# An antibody Fv against a CpXC domain-containing protein

An aspartate sits in a short loop between strands, and both chains of our starting antibody reach toward it. It belongs to our target, a CpXC domain-containing protein from Agathobacter.

Target: MIKIEKSICHCGKCGKEFEVKWDVDYVSSYERSMGEEYEYEGEDTFYCPNCDNEIQGKLSIYEYPVGCFNYEQITDVEDSFATKQSYFKEPRVAFFDL

Starting design: VH: EVQLQESGPSLVKPSQTLSLTCSVTGDSHPYRSRSWIRKFPGNKLEYMGYISHLDLTAYHPSLKSRISITRDTSKNQYYLQLNSVTTEDTATYYCARFDLRYWGQGTSVTVSS VL: DIVLTQSPATLSVTPGDSVSLSCRASQSVDDDLHWYQQKSHESPRLLIKYATQRASGIPSRFSGSGSGTDFTLSINSVETEDFGMYFCQQDDSFPFTFGGGTKLEIK

Folding the sequences together gives this model.
């Protein structure tokens, strides 16, 4: 089970910062020395509450060893004004048994 | 673009087993977990259960004795089996992403003698 | 099971009106409350996730608010394509549950 906390999106159009929550699912795994590394991925779109800039990105999360957060990255960030100034703060991630 | 398509019989007799297939096409996100939901006459929605990427399942308590959710990863298909159906199982059945953010078109099933 | 109670059951309005739909949970679901629209002969469409976060492609006239047990879906200046059923859904606790729905119809 994966839990992702809310984080912050910075709108490159107007500078507003606002909370976002990502949806991800398992996409792949790799065998490594301490067992499987699991990859979770989500592509999502967020709207700035101040100017309605449409900001999209892709969150990747890696679990290794099983039950432990390894690292994350956010890629493919674009917005509807093509500012290249929009970005996301990386969320806190936790893994737990159900 | 991801497409979810439910298929199976539209009419099933009481006491029989209802078997439905969810076929997944398109692959912008290779999401591997799936949910099944049904909508009764009168617009009542019921979350039936899910299957995870590790073949872990969870079922609604009222269905636990009669339901089975399985998958075939080589075909990218997901299956619902509901045993010992009654007329109260008449509904439209949907498959969806695990998080319900994207739903299939639904398939209508009537349980009648 | 967490019961989600939607009110009103039916809401009759003229296009251009602004409306609010209520969803109340029998216990806290934090912000794990989502809103769907379903028109006749269509599948449910996600409108709002996590109480306030507008889903991709959803018009800005839709907004959500609330946390815990009391949630509201707001539609500013209803358009003719907005008529249909609206459901809230929680995934804080299994089994996941839906509200009974609010029908938005033309006056």
């Amino acid at each position: 089970m994966i839990k992702i906390e809310k984080s912050i999106c910075h709108c490159g159009k107007c500078g507003k910062e606002f909370e976002v929550k990502w949806d991800v699912d398992y996409v792949s795994s790799y065998e490594r020395s301490m067992g499987e590394e699991y990859e979770y991925e989500g592509e999502d779109t967020f709207y700035c509450p101040n100017c309605d800039n449409e900001i999209q990105g892709k969150l990747s999360i890696y679990e290794y060893p099983v039950g432990c957060f390894n690292y994350e990255q956010i890629t493919d960030v674009e917005d509807s004004f093509a500012t290249k100034q929009s970005y996301f703060k990386e969320p806190r991630v936790a893994f737990f048994d159900l | 673009e991801v497409q979810l398509q439910e298929s199976g019989p539209s009419l099933v007799k009481p006491s029989q087993t209802l078997s439905l297939t969810c076929s997944v096409t398109g692959d912008s996100h290779p999401y591997r977990s799936r949910s099944w939901i049904r909508k009764f006459p009168g617009n009542k929605l019921e979350y039936m259960g899910y299957i995870s990427h590790l073949d872990l399942t969870a079922y609604h308590p009222s269905l636990k004795s009669r339901i089975s959710i399985t998958r075939d990863t080589s075909k990218n298909q997901y299956y619902l089996q509901l045993n010992s159906v009654t007329t109260e199982d008449t509904a439209t059945y949907y498959c969806a992403r695990f998080d319900l953010r994207y739903w299939g078109q639904g398939t209508s099933v009537t349980v009648s003698s | 099971d967490i019961v989600l109670t939607q009110s009103p059951a039916t809401l009759s309005v003229t296009p251009g009106d602004s409306v609010s739909l209520s969803c109340r949970a029998s216990q806290s679901v934090d912000d794990d409350l989502h809103w769907y629209q379903q028109k006749s002969h269509e599948s449910p469409r996600l409108l709002i996730k996590y109480a306030t976060q507008r889903a991709s492609g959803i018009p800005s006239r839709f907004s959500g608010s609330g946390s815990g047990t009391d949630f509201t879906l707001s539609i500013n200046s209803v358009e003719t394509e907005d008529f249909g059923m609206y459901f809230c859904q929680q995934d804080d606790s299994f089994p996941f549950t839906f509200g009974g729905g609010t029908k938005l119809e033309i006056k």

Every structure and every effect on binding here comes from computation, not measurement. Numbering runs sequentially along each chain. Antibody residues carry VH or VL, and the others are the target's. We compare each mutant with the best design so far, the parent sequence.

1. We begin with VH p.Arg101His and VL p.Gln53Phe. The arginine, in CDR-H3, forms a salt bridge with that loop aspartate, Asp23. The glutamine hydrogen-bonds to the Lys21 backbone and rests against Phe46. Predicted affinity falls sharply. No reliable binding arrangement emerges, and we cannot apportion the loss between the substitutions.

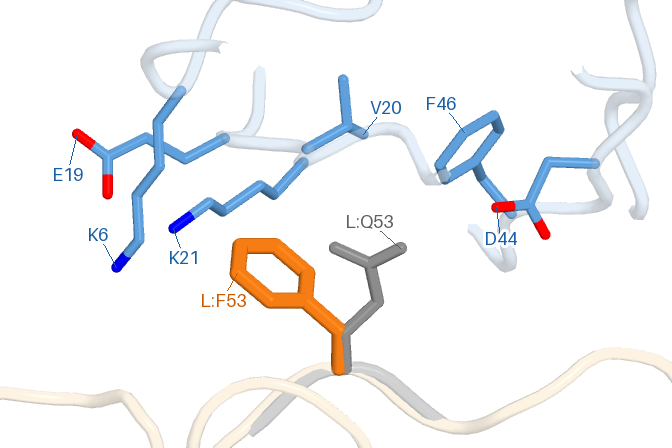
VL p.Gln53Phe overlaid on the parent's pose near Lys21 and Phe46, with the old side chain gray, the new one orange and target residues blue. Dashes in these pictures mark polar contacts in a single prediction; the text goes by what most predictions agree on, which may be fewer bonds.

2. VL p.Thr52Asn changes a CDR-L2 residue with no lasting hold on the target. The mutant ranks worse. Asparagine makes no steady contact either, so the contacts leave this unexplained.

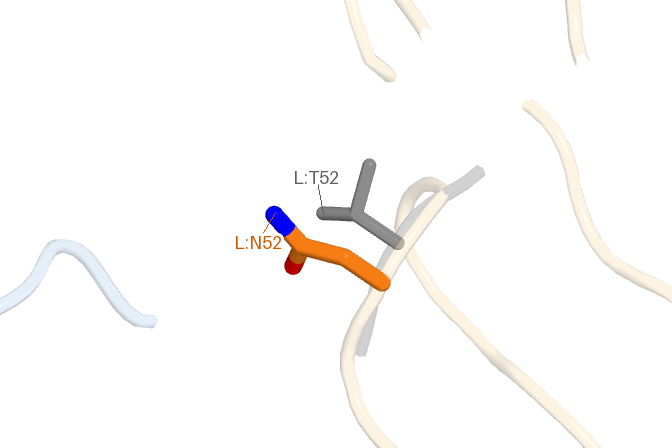
VL p.Thr52Asn, with no target residue close enough to draw.

3. VH p.Ser28Lys replaces a CDR-H1 serine that also stands clear of the target. The calculation favors it, and it enters the parent sequence. Lysine finds no steady partner, though its positive charge may suit this acidic surface from a distance.

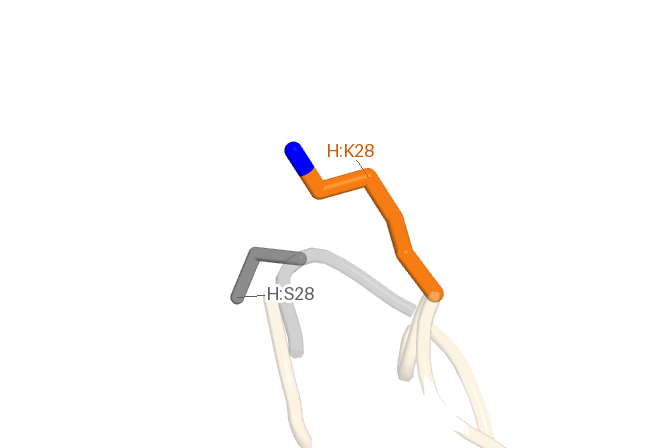
VH p.Ser28Lys, with no target residue within drawing range.

4. VH p.Tyr31Ser removes a CDR-H1 ring that, in the current parent, lies against Tyr26. The substitution is predicted to be harmless, but without a gain we keep the parent. Serine only grazes Tyr26, which suggests the ring contributes little.

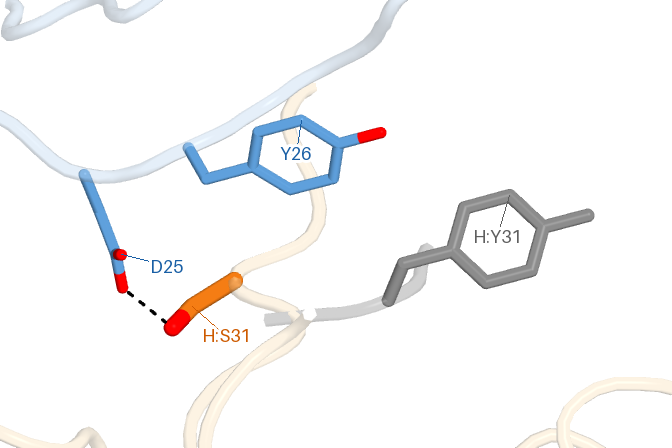
VH p.Tyr31Ser beside Asp25 and Tyr26.

5. VH p.Arg34Leu alters a CDR-H1 residue that just brushes Asp25. This is predicted to destabilize the complex. Leucine has no steady contact, and packing disappears elsewhere, at Met1, Thr45 and Leu98. The arginine may support the fit indirectly, through its charge or by shaping its loop.

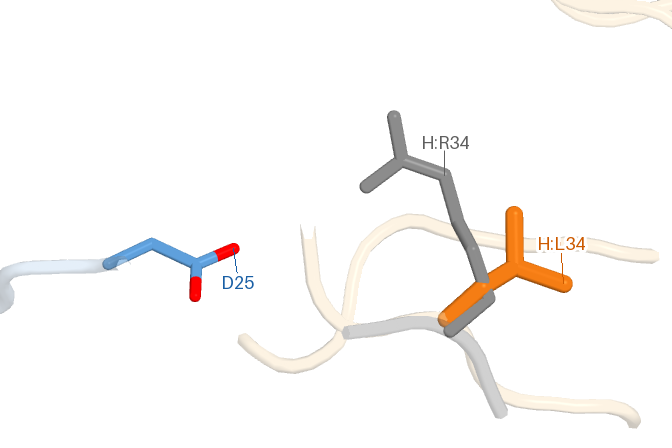
VH p.Arg34Leu near Asp25.

6. Now we pair VH p.Tyr50Ile with VL p.Asp32Trp. The tyrosine leans on Leu98, and the CDR-L1 aspartate forms a salt bridge with Lys21. The mutant ranks far worse. Isoleucine skims Met1 and Leu98, tryptophan settles against Lys3, and CDR-H1 rearranges its contacts. Losing the charge pair is a plausible cost, though neither substitution is tested alone.

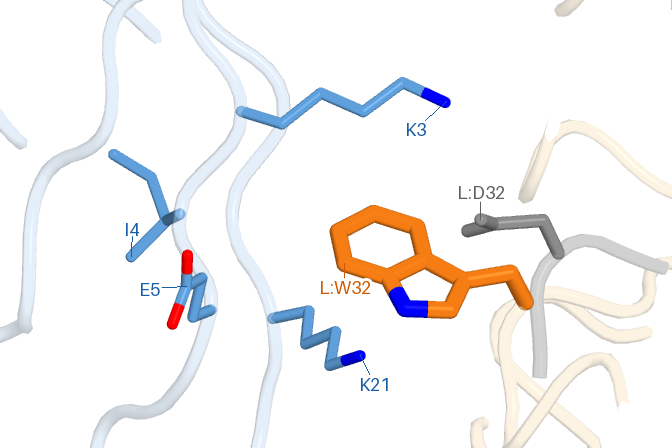
VL p.Asp32Trp with Lys3, Ile4, Glu5 and Lys21.

7. VL p.Tyr50Asn and VL p.Ser56Val both lie in CDR-L2. The tyrosine covers Lys21 and Asp23 and hydrogen-bonds to the latter, while the serine touches and hydrogen-bonds to Thr45. The calculation strongly disfavors the pair. The antibody has no dependable placement. Asparagine lacks the ring's breadth and valine lacks a hydroxyl, but their effects cannot be separated.

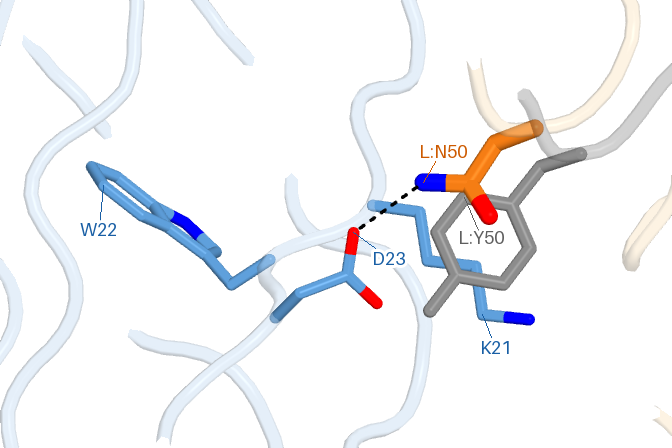
VL p.Tyr50Asn near Lys21, Trp22 and Asp23.

8. VL p.Ser56Thr revisits the serine bonded to Thr45. Predicted affinity is essentially unchanged, and the parent stays. Threonine preserves both the hydrogen bond and the packing, so its extra methyl group seems to fit, although VH Phe98 loses touch with Met1.

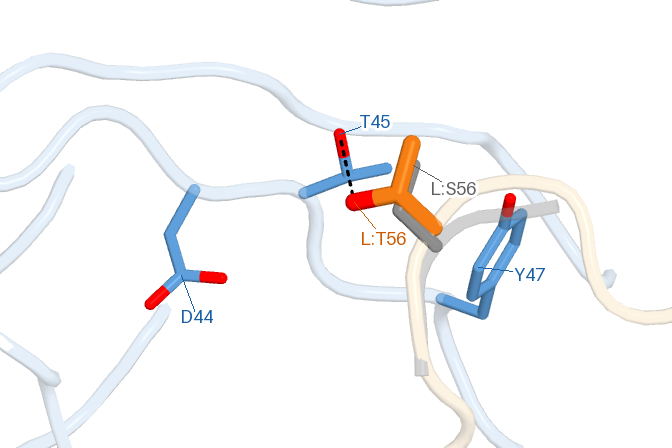
VL p.Ser56Thr alongside Asp44, Thr45 and Tyr47.

9. VH p.Ser52Arg replaces a CDR-H2 serine that has no steady partner. It is predicted to stabilize the complex, and we carry it forward. The arginine forms a salt bridge with Asp25, probably because it has the length and charge that serine lacks. VH Arg32 releases Asp25, VH Ser33 hydrogen-bonds to it, and VH Arg101 gains a salt bridge with Asp44.

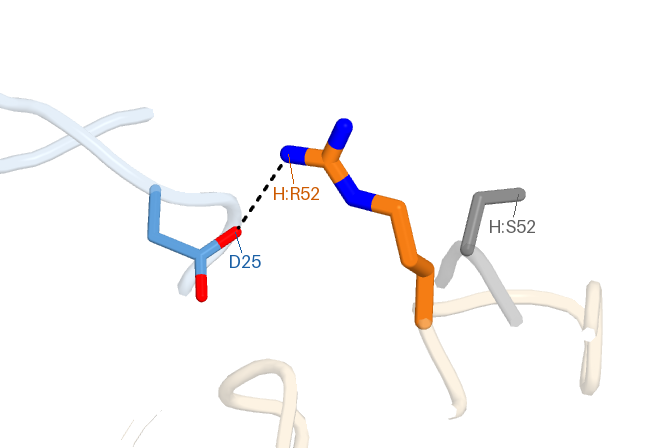
VH p.Ser52Arg and Asp25.

10. Next come VH p.Arg32Lys and VL p.Arg54Thr. The first arginine now pairs with Glu41. The second, in CDR-L2, lies against Tyr47 and pairs with Asp52. Predicted affinity drops steeply. Lysine rests on Tyr26, threonine scarcely reaches Thr45 and Tyr47, and VL Ser56 lets go of Thr45. New packing elsewhere apparently cannot make up for the lost salt bridges.

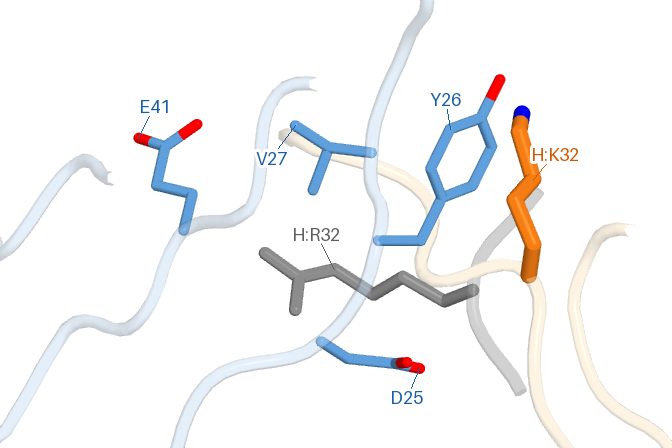
VH p.Arg32Lys among Asp25, Tyr26, Val27 and Glu41.

11. VH p.Arg101Tyr and VL p.Tyr50Glu replace the arginine paired with Asp44 and the ring lying over Lys21 and Asp23. The combination is predicted to be very harmful. No trustworthy pose is found. Glutamate beside Asp23 could be repulsive, although the VH substitution may also contribute.

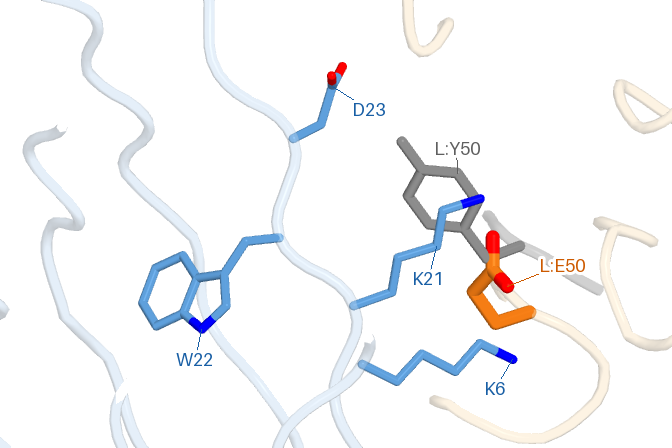
VL p.Tyr50Glu with Lys6, Lys21, Trp22 and Asp23.

12. VH p.Arg101Ile and VL p.Ser56Gly change the partners of Asp44 and Thr45, respectively. The mutant ranks about level with the parent, which we retain. Isoleucine makes no steady contact, and glycine only brushes Thr45 and Tyr47. Both original contacts thus look dispensable, although VH Asp99 also stops crowding the like-charged Asp23, which may offset a loss.

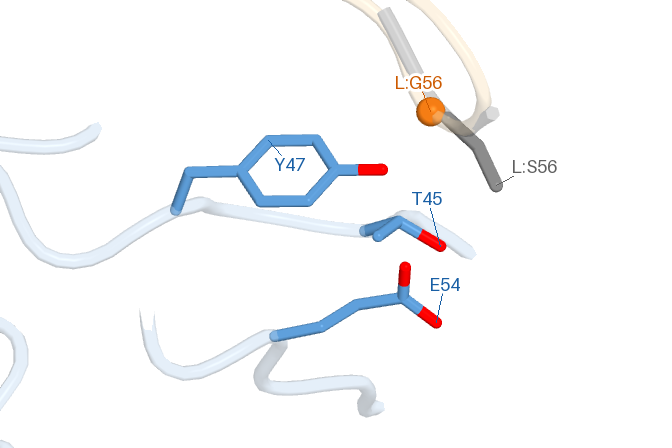
VL p.Ser56Gly near Thr45, Tyr47 and Glu54.

13. VL p.Lys49Gly removes a framework lysine that forms a salt bridge with Asp44. The calculation heavily disfavors this single substitution. The complex no longer has a well-defined arrangement. The lysine's charge, beside Asp23 and Asp44, probably anchors the antibody, though glycine might also loosen the framework.

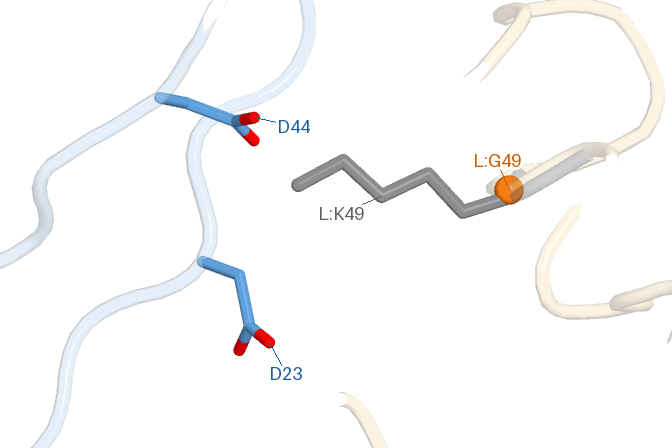
VL p.Lys49Gly overlaid on the parent's pose, with Asp23 and Asp44.

14. VL p.Arg54Gly changes the partner of Tyr47 and Asp52, this time alone. It is predicted to destabilize the complex greatly. Glycine hardly touches Thr45 and Tyr47, the salt bridge is gone, and VL Ser56 again leaves Thr45. The long, charged side chain appears to hold this stretch of the antibody against the target.

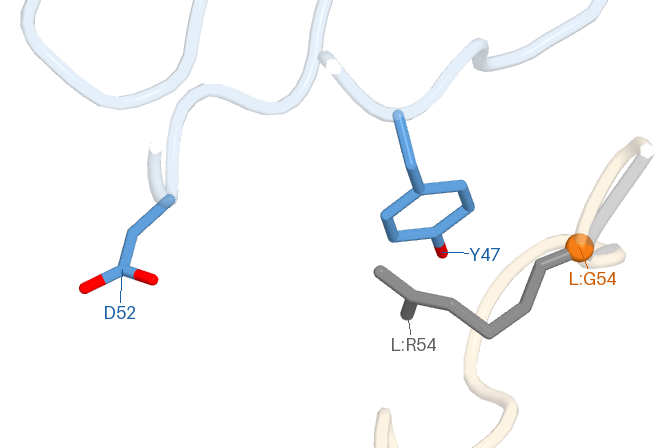
VL p.Arg54Gly beside Tyr47 and Asp52.

15. VH p.Tyr31Val and VH p.Leu100Gly change the ring against Tyr26 and a CDR-H3 leucine with no steady contact. Predicted affinity rises, and both join the parent sequence. Valine touches Tyr26 and Val27, while glycine has no steady partner. VH Arg101 gains a hydrogen bond to the Glu43 backbone, and VL Ser56 loses its packing against Thr45. Valine's compact fit or a more flexible CDR-H3 could be responsible.

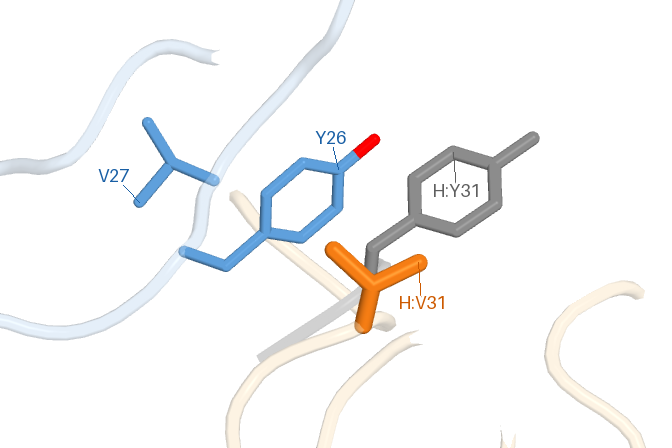
VH p.Tyr31Val with Tyr26 and Val27.

16. VL p.Arg54Asn returns to the arginine that meets Tyr47 and Asp52. This mutant ranks worse. Asparagine keeps the Tyr47 packing, perhaps explaining why the penalty is milder than with glycine, but forms no salt bridge with Asp52. VH Arg32 also loses Glu41, and VL Ser56 loses its hydrogen bond.

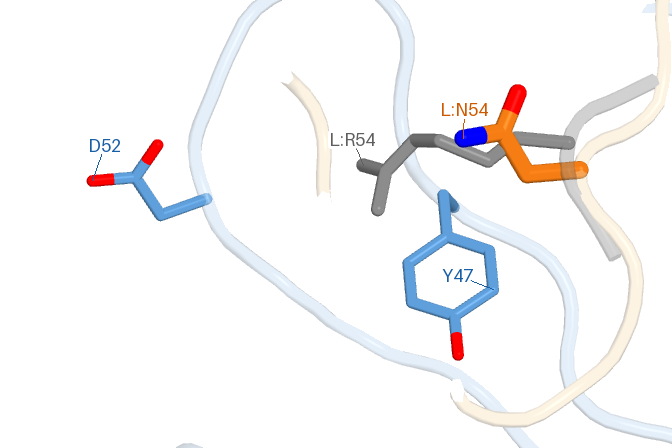
VL p.Arg54Asn beside Tyr47 and Asp52.

17. VH p.His53Leu replaces a CDR-H2 histidine resting against Tyr26. The substitution is predicted to be harmful. Leucine still touches Tyr26, but the distant salt bridge between VL Arg54 and Asp52 disappears. A flat, polar ring may seat the antibody better, though the local contacts do not settle this.

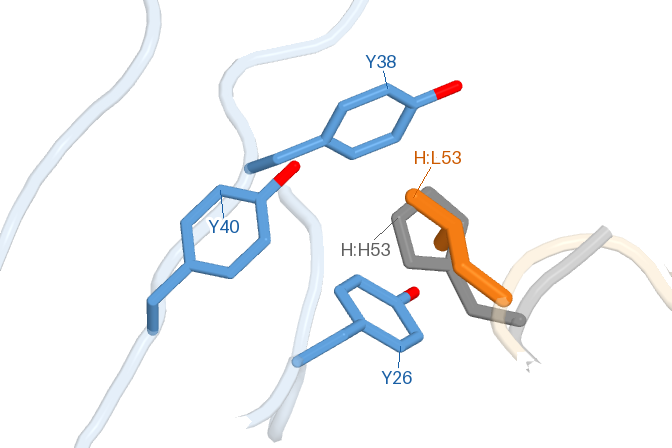
VH p.His53Leu near Tyr26, Tyr38 and Tyr40.

The best design overall is mutant 15, carrying VH p.Ser28Lys, p.Tyr31Val, p.Ser52Arg and p.Leu100Gly, with VL unchanged. It ranks far better than the start, and its interface is predicted with confidence.

Final design: VH: EVQLQESGPSLVKPSQTLSLTCSVTGDKHPVRSRSWIRKFPGNKLEYMGYIRHLDLTAYHPSLKSRISITRDTSKNQYYLQLNSVTTEDTATYYCARFDGRYWGQGTSVTVSS VL: DIVLTQSPATLSVTPGDSVSLSCRASQSVDDDLHWYQQKSHESPRLLIKYATQRASGIPSRFSGSGSGTDFTLSINSVETEDFGMYFCQQDDSFPFTFGGGTKLEIK

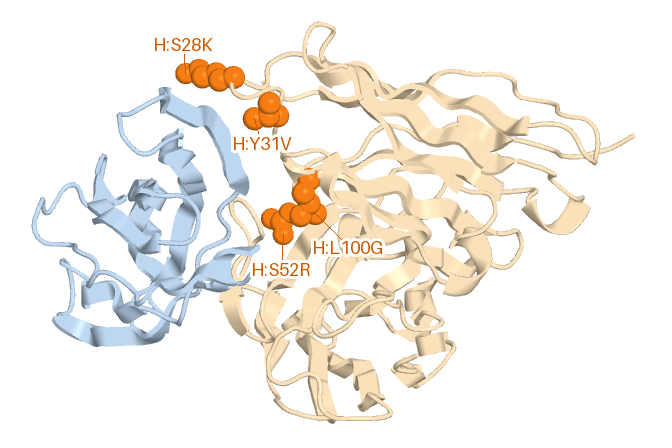
The final complex, with the target pale blue, the antibody pale orange and the substituted side chains as orange spheres.

So what does this target want? The predictions favor long, positive side chains facing its acids: VL Lys49 at Asp23 and Asp44, VL Arg54 at Asp52 and along Tyr47, and VH Arg52 at Asp25. Single substitutions support each of these, and they also favor keeping VH Arg34, VH His53 and VL Thr52, for less clear reasons.

On the weaker evidence of paired substitutions, the predictions favor an acid at VL 32 facing Lys21, a tyrosine at VL 50 over Lys21 and Asp23, and an arginine at VH 32 for Glu41. VH 31 needs no ring, and a compact valine appears to suit Tyr26 and Val27. VL 56 tolerates threonine, and glycine there is tolerated together with isoleucine at VH 101.

Above all, the calculations argue against shortening or neutralizing VL Lys49 and VL Arg54, and they suggest avoiding extra negative charge beside Asp23.